User: How can a small helical protein grip a surface where exposed aromatic and aliphatic side chains lie among charged and polar ones? The target is ParE, a plasmid stabilization system protein from an unclassified Roseateles, and the binder has 67 residues.

Target: MKVAFSRVAQTELFDILIRIFHENPFAARKMRKEFFRKLSLLAFQPGLGTRGEDFETRETFVKGRYRIVYRVEDEVLWIARIIHTARLWPPG

Starting binder: NDEEKKELIKEFVEAVKRLLGDPSPELIRRIKRKLIELAKKRGGSPSSIESVPRWIERAFGVPVTVQ

Model: It has to cover the greasy patch while leaving the polar rim with partners or water. Here the binder's first two helices lie across target Phe14, Leu17, Ile18 and Phe21, and the loop between them meets target Gln10. All structures and binding outcomes here are computer predictions, not laboratory measurements.

User: Is L8E+R42W harmful or helpful to the complex?

Model: Helpful, as predicted, and it becomes the incumbent. Glu8 keeps leucine's contacts with target Phe21 and Pro25 and adds a salt bridge to target Arg29. Trp42 lies against the same two rings, which arginine only grazes. Either replacement could supply the gain.

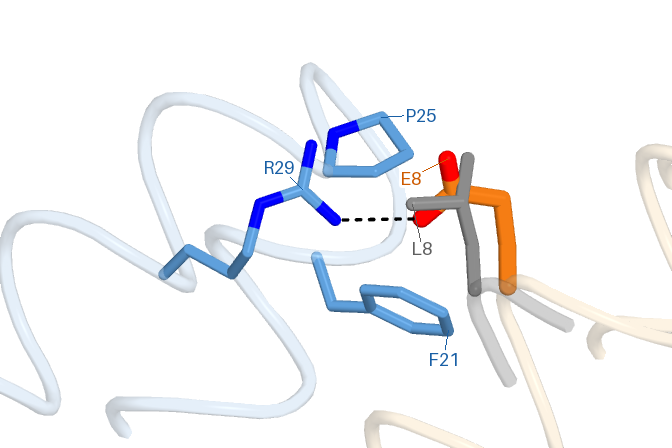
L8E near target Phe21, Pro25 and Arg29, with the old side chain gray, the new one orange and target residues blue. Only one of the repeated predictions is pictured each time, with dashes for its possible hydrogen bonds; the text counts only contacts that most of the models share.

User: True or false: R30L would favor binding over the incumbent.

Model: False; it is predicted to weaken binding. Leucine touches target Thr11 and Phe14 but gives up arginine's salt bridge to target Asp15, which probably needs a polar partner.

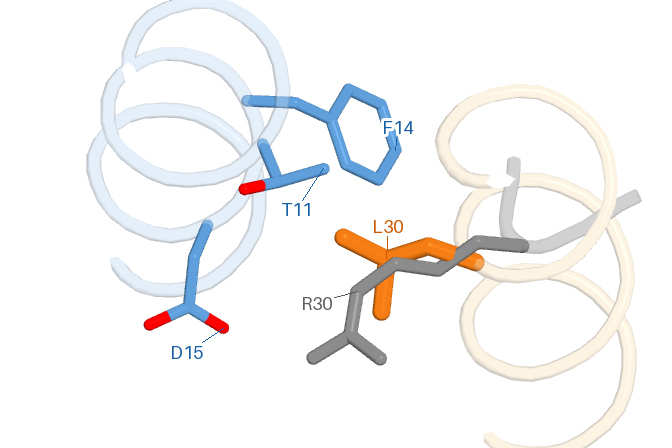
R30L beside target Thr11, Phe14 and Asp15.

User: Is E8A a tighter or a looser binder?

Model: Neither; predicted affinity is about level, so Glu8 stays. Alanine retains target Phe21 but loses Pro25 and the Arg29 salt bridge, suggesting that this bridge adds little.

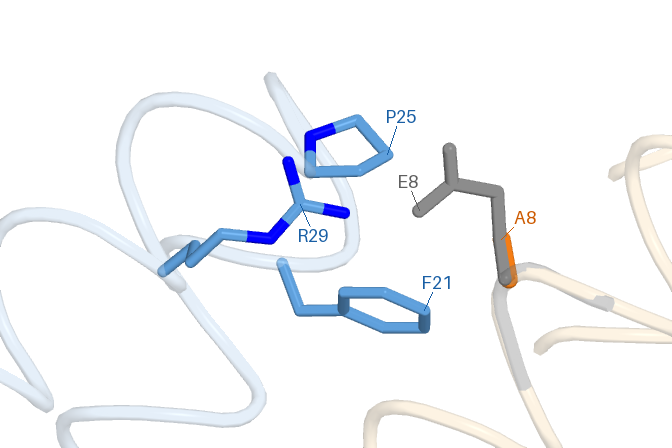
E8A with target Phe21, Pro25 and Arg29.

User: Does F12E+L38Y help or harm?

Model: It is predicted to do great harm, with no reliable bound arrangement. Binder Phe12 normally nestles among target Phe14, Leu17, Ile18 and Phe21, where burying a carboxylate should be costly. Tyr38 might also crowd leucine's place by target Phe21 and His22.

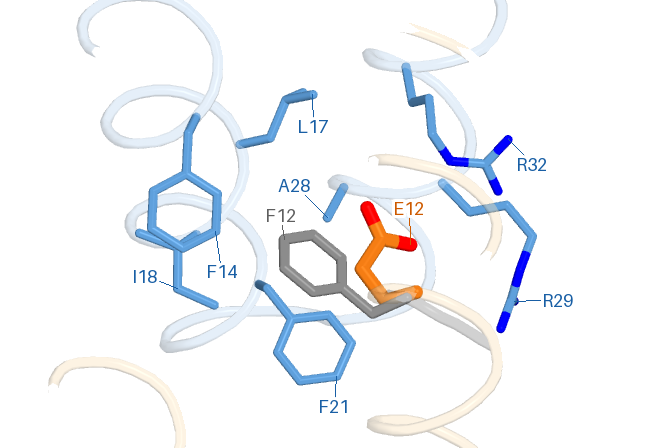
F12E amid target Phe14, Leu17, Ile18 and Phe21.

User: True or false: F12L+P23F would favor binding.

Model: False; modelled binding is far weaker. Leu12 keeps target Leu17 and Phe21 and reaches Arg32, but loses Phe14 and Ile18. Phe23 finds no steady partner, and the loop's backbone hydrogen bonds to target Gln10 vanish. Both sites may contribute.

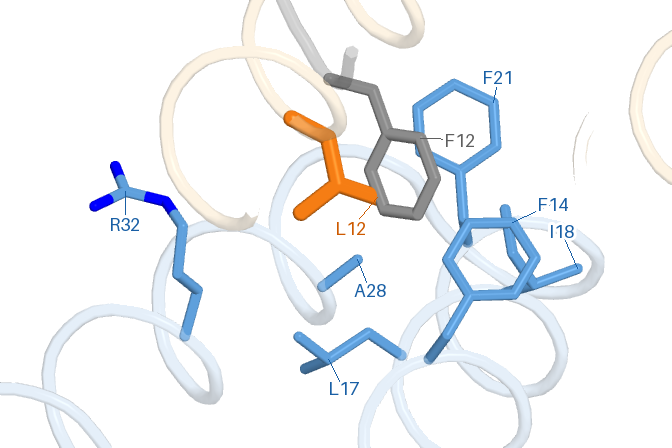
F12L with target Phe14, Leu17, Ile18, Phe21 and Arg32.

User: Is R30K+I31R+W42S tighter or looser?

Model: Far looser in the prediction, with no dependable placement. Lysine could still pair with target Asp15, but Arg31 puts charge where isoleucine meets target Phe14, and serine removes the ring covering target Phe21 and Pro25. Their effects cannot be separated.

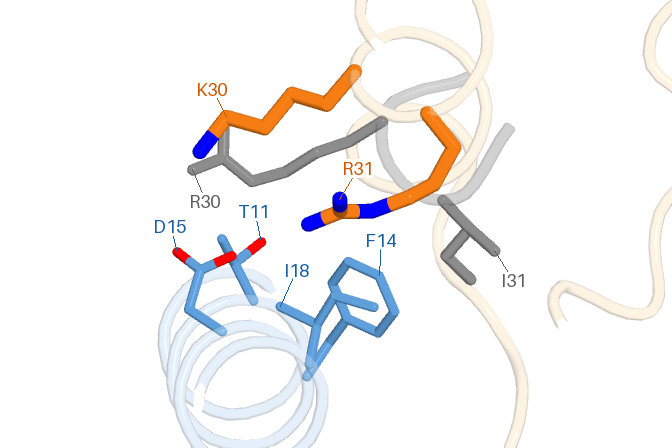
I31R and R30K laid onto the earlier design's pose, near target Thr11, Phe14, Asp15 and Ile18.

User: Is P23M+P25D+L27I helpful or harmful?

Model: Very harmful, by prediction, and the binding position becomes uncertain. Binder Pro23 and Pro25 hardly meet the target, but prolines restrict the backbone, so losing them may loosen the turn. Isoleucine also reshapes the side chain facing target Gln10, Thr11 and Phe14.

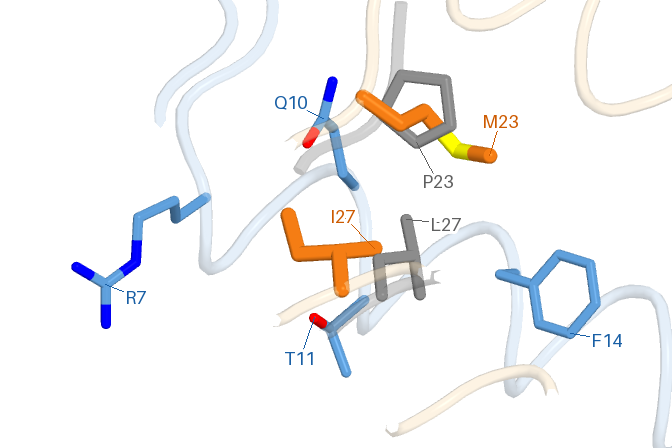
L27I and P23M near target Arg7, Gln10, Thr11 and Phe14.

User: True or false: L27E would favor binding.

Model: False; predicted binding falls sharply, leaving no trustworthy pose. Leucine rests against target Gln10, Thr11 and Phe14, and glutamate probably pays too much to shed its water there.

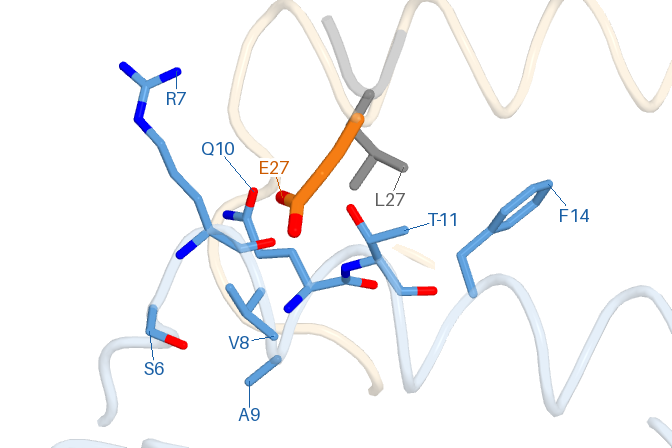
L27E laid onto the earlier design's pose, near target Arg7, Gln10, Thr11 and Phe14.

User: Does E8Y+K34F bind more tightly or more loosely?

Model: More loosely, the model predicts. Tyr8 trades the salt bridge for contact with target Arg29 and a hydrogen bond to target Pro25's backbone. Phe34 spreads from target Phe14 to Ile18, Phe21 and His22. Meanwhile binder Phe12 loses Phe14 and Ile18, so the new rings may displace an existing fit.

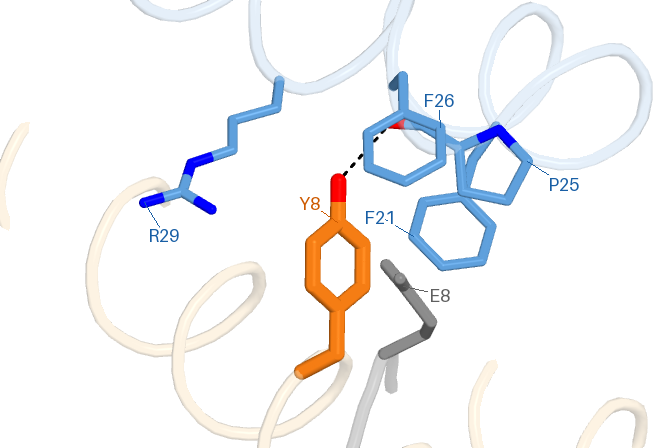
E8Y beside target Phe21, Pro25 and Arg29.

User: Is K41D harmful or helpful?

Model: Predicted to be helpful, making it the new incumbent. Lysine only brushes target His22, whereas aspartate hydrogen-bonds to it, and binder Trp42 gains a hydrogen bond to that histidine's backbone. A short acceptor seems to secure this end of the helix.

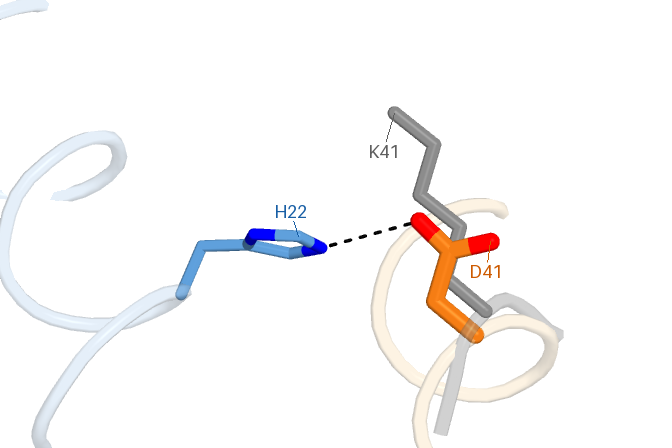
K41D beside target His22.

User: True or false: L35F would favor binding.

Model: False; computed binding weakens. Phenylalanine extends leucine's contact with target Ile18 to Phe14 and Phe21, but binder Trp42 loses its hydrogen bond to target His22. The extra bulk may shift the helix.

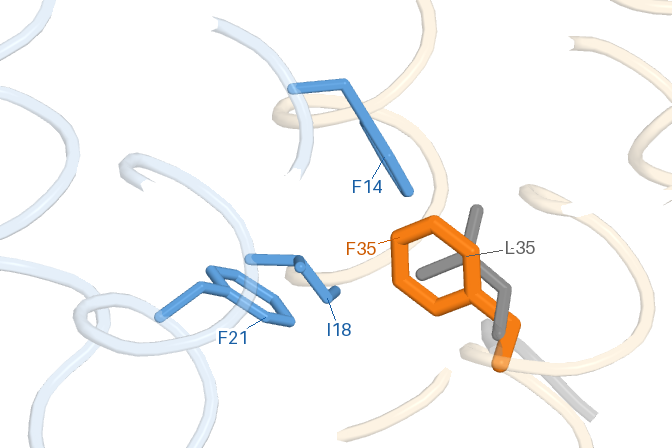
L35F with target Phe14, Ile18 and Phe21.

User: Is A15Y+S24D+I31F tighter or looser?

Model: Much looser, as modelled. Tyr15 reaches beyond target Arg32 to Phe36, Asp24 adds a salt bridge to target Arg7, and Phe31 still meets target Phe14. Yet binder Phe12 loses target Phe21 and binder Leu20 loses target Leu13, perhaps because the larger rings disturb the seating.

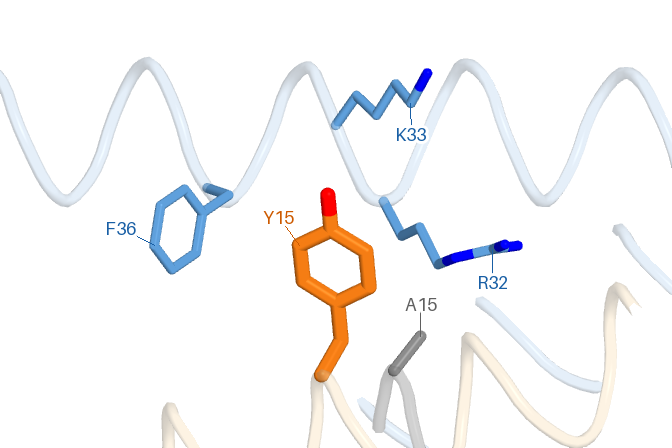
A15Y near target Arg32, Lys33 and Phe36.

User: Does P23M alone help or harm?

Model: It harms predicted binding. Both side chains merely skim target Gln10, so local contacts do not explain it. Farther away, binder Glu11 loses its salt bridge to target Arg32 and binder Leu35 loses target Ile18, possibly through a more flexible loop.

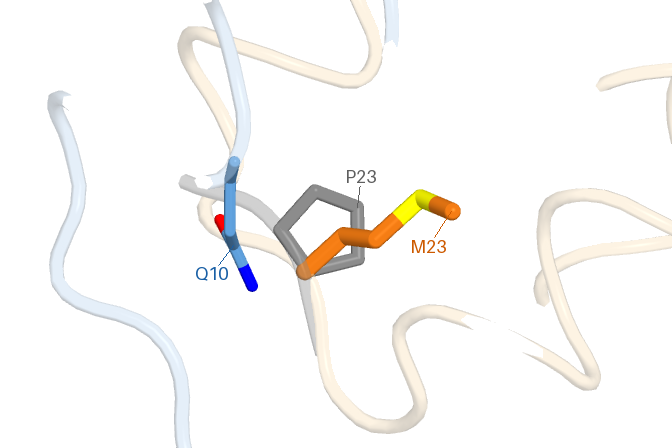
P23M near target Gln10.

User: True or false: L27V+R30Y+L38V would favor binding.

Model: True in the prediction, and this candidate becomes the incumbent. Val27 meets target Arg7 and Gln10, leaving Thr11 and Phe14, which Tyr30 now covers. Tyrosine also exchanges the salt bridge to target Asp15 for a hydrogen bond, offering both a ring and a polar tip. Val38 keeps target Phe21 and His22 and adds Ile18. The credit belongs to the set.

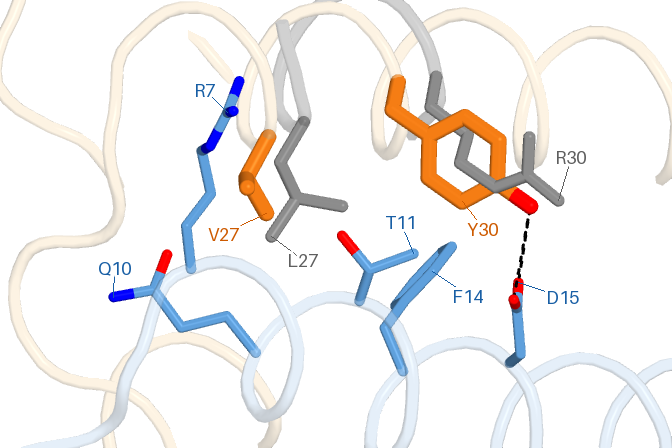
R30Y and L27V with target Arg7, Gln10, Thr11, Phe14 and Asp15.

User: Is L35F+A59L tighter or looser than that incumbent?

Model: Far looser, by computation. Phe35 adds target Phe14 to leucine's Ile18 and Phe21, while binder Phe12 and Val16 lose Phe14, again suggesting crowding. Position 59 has no steady target contact either way, though an effect on the fold is possible.

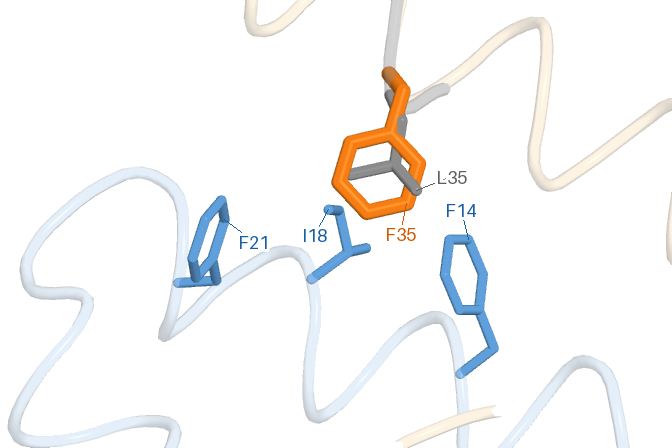
L35F among target Phe14, Ile18 and Phe21.

User: Is E8Y+F12W+L20I helpful or harmful?

Model: Strongly harmful in the model. Tyr8 keeps glutamate's neighbors, while Trp12 retains target Leu17, Ile18 and Phe21 but loses Phe14. Ile20 adds target Gln10 and Phe14 to Phe5 and Leu13, and binder Pro23 and Ser24 let go of Gln10. Staying hydrophobic apparently does not ensure a fit.

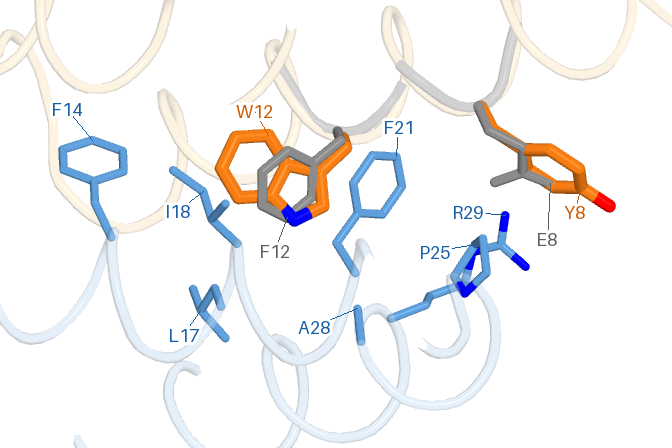
F12W and E8Y with target Phe14, Leu17, Ile18, Phe21 and Pro25.

User: True or false: P23M would favor binding in this background.

Model: False; predicted binding is far weaker. Proline now sits against target Gln10, which methionine scarcely reaches. Binder Ser24 and Val27 also lose Gln10, while the backbones of binder Leu20 and Asp22 bond to it instead. Proline probably holds the loop in a better register.

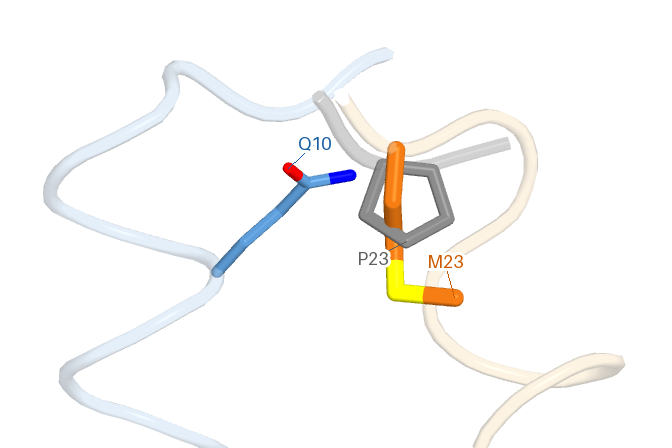
P23M beside target Gln10.

User: Is E11M+L20V+D22E tighter or looser?

Model: Predicted to be much looser. Met11 forfeits the salt bridge to target Arg32. Val20 keeps target Phe5 and Leu13 and adds Phe14, while binder Phe12 and Tyr30 lose Phe14. Position 22 stays marginal to target Gln10. Lost charge pairing and altered packing could both matter.

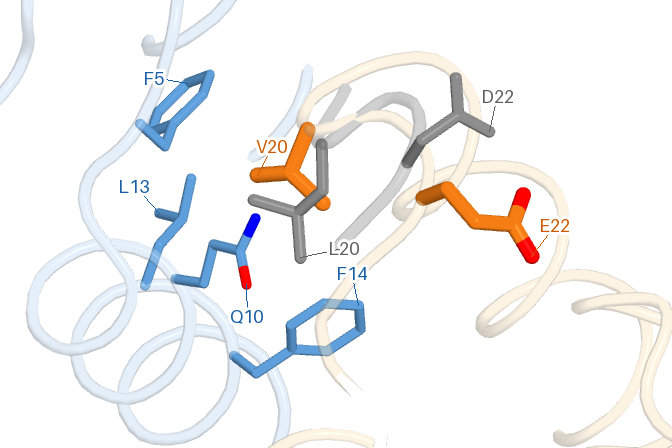
L20V and D22E near target Phe5, Gln10, Leu13 and Phe14.

User: Which design is best overall?

Model: The one carrying L8E+L27V+R30Y+L38V+K41D+R42W, predicted to bind far better than the start, with a confidently modelled interface.

Final binder: NDEEKKEEIKEFVEAVKRLLGDPSPEVIRYIKRKLIEVAKDWGGSPSSIESVPRWIERAFGVPVTVQ

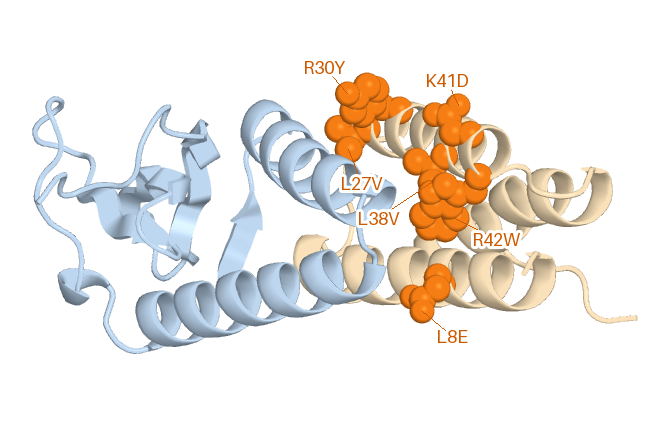
The whole final complex, with the target pale blue, the binder pale orange and side chains that differ from the start as orange spheres.

User: What does this target want from a binder?

Model: The predictions favor a closely fitted hydrophobic center. Binder Phe12 spans target Phe14, Leu17, Ile18 and Phe21, supported by aliphatic residues at 16, 31, 35 and 38. Binder Leu19 and Leu20 cover target Leu13, with Phe36 and Phe5 on either side, and Trp42 covers target Phe21 and Pro25.

At the rim, they favor matched polar partners: binder Asp41 for target His22, Tyr30 for target Asp15, and Glu11 for target Arg32. Near target Gln10 they favor proline at 23 and a nonpolar residue at 27, while position 8 tolerates alanine.

Single replacements argue against glutamate at 27, leucine at 30, phenylalanine at 35 and methionine at 23. Combined replacements, less conclusively, argue against changing Phe12 or Leu20 and against adding charge or bulk to the center, where new contacts often come at the expense of existing ones.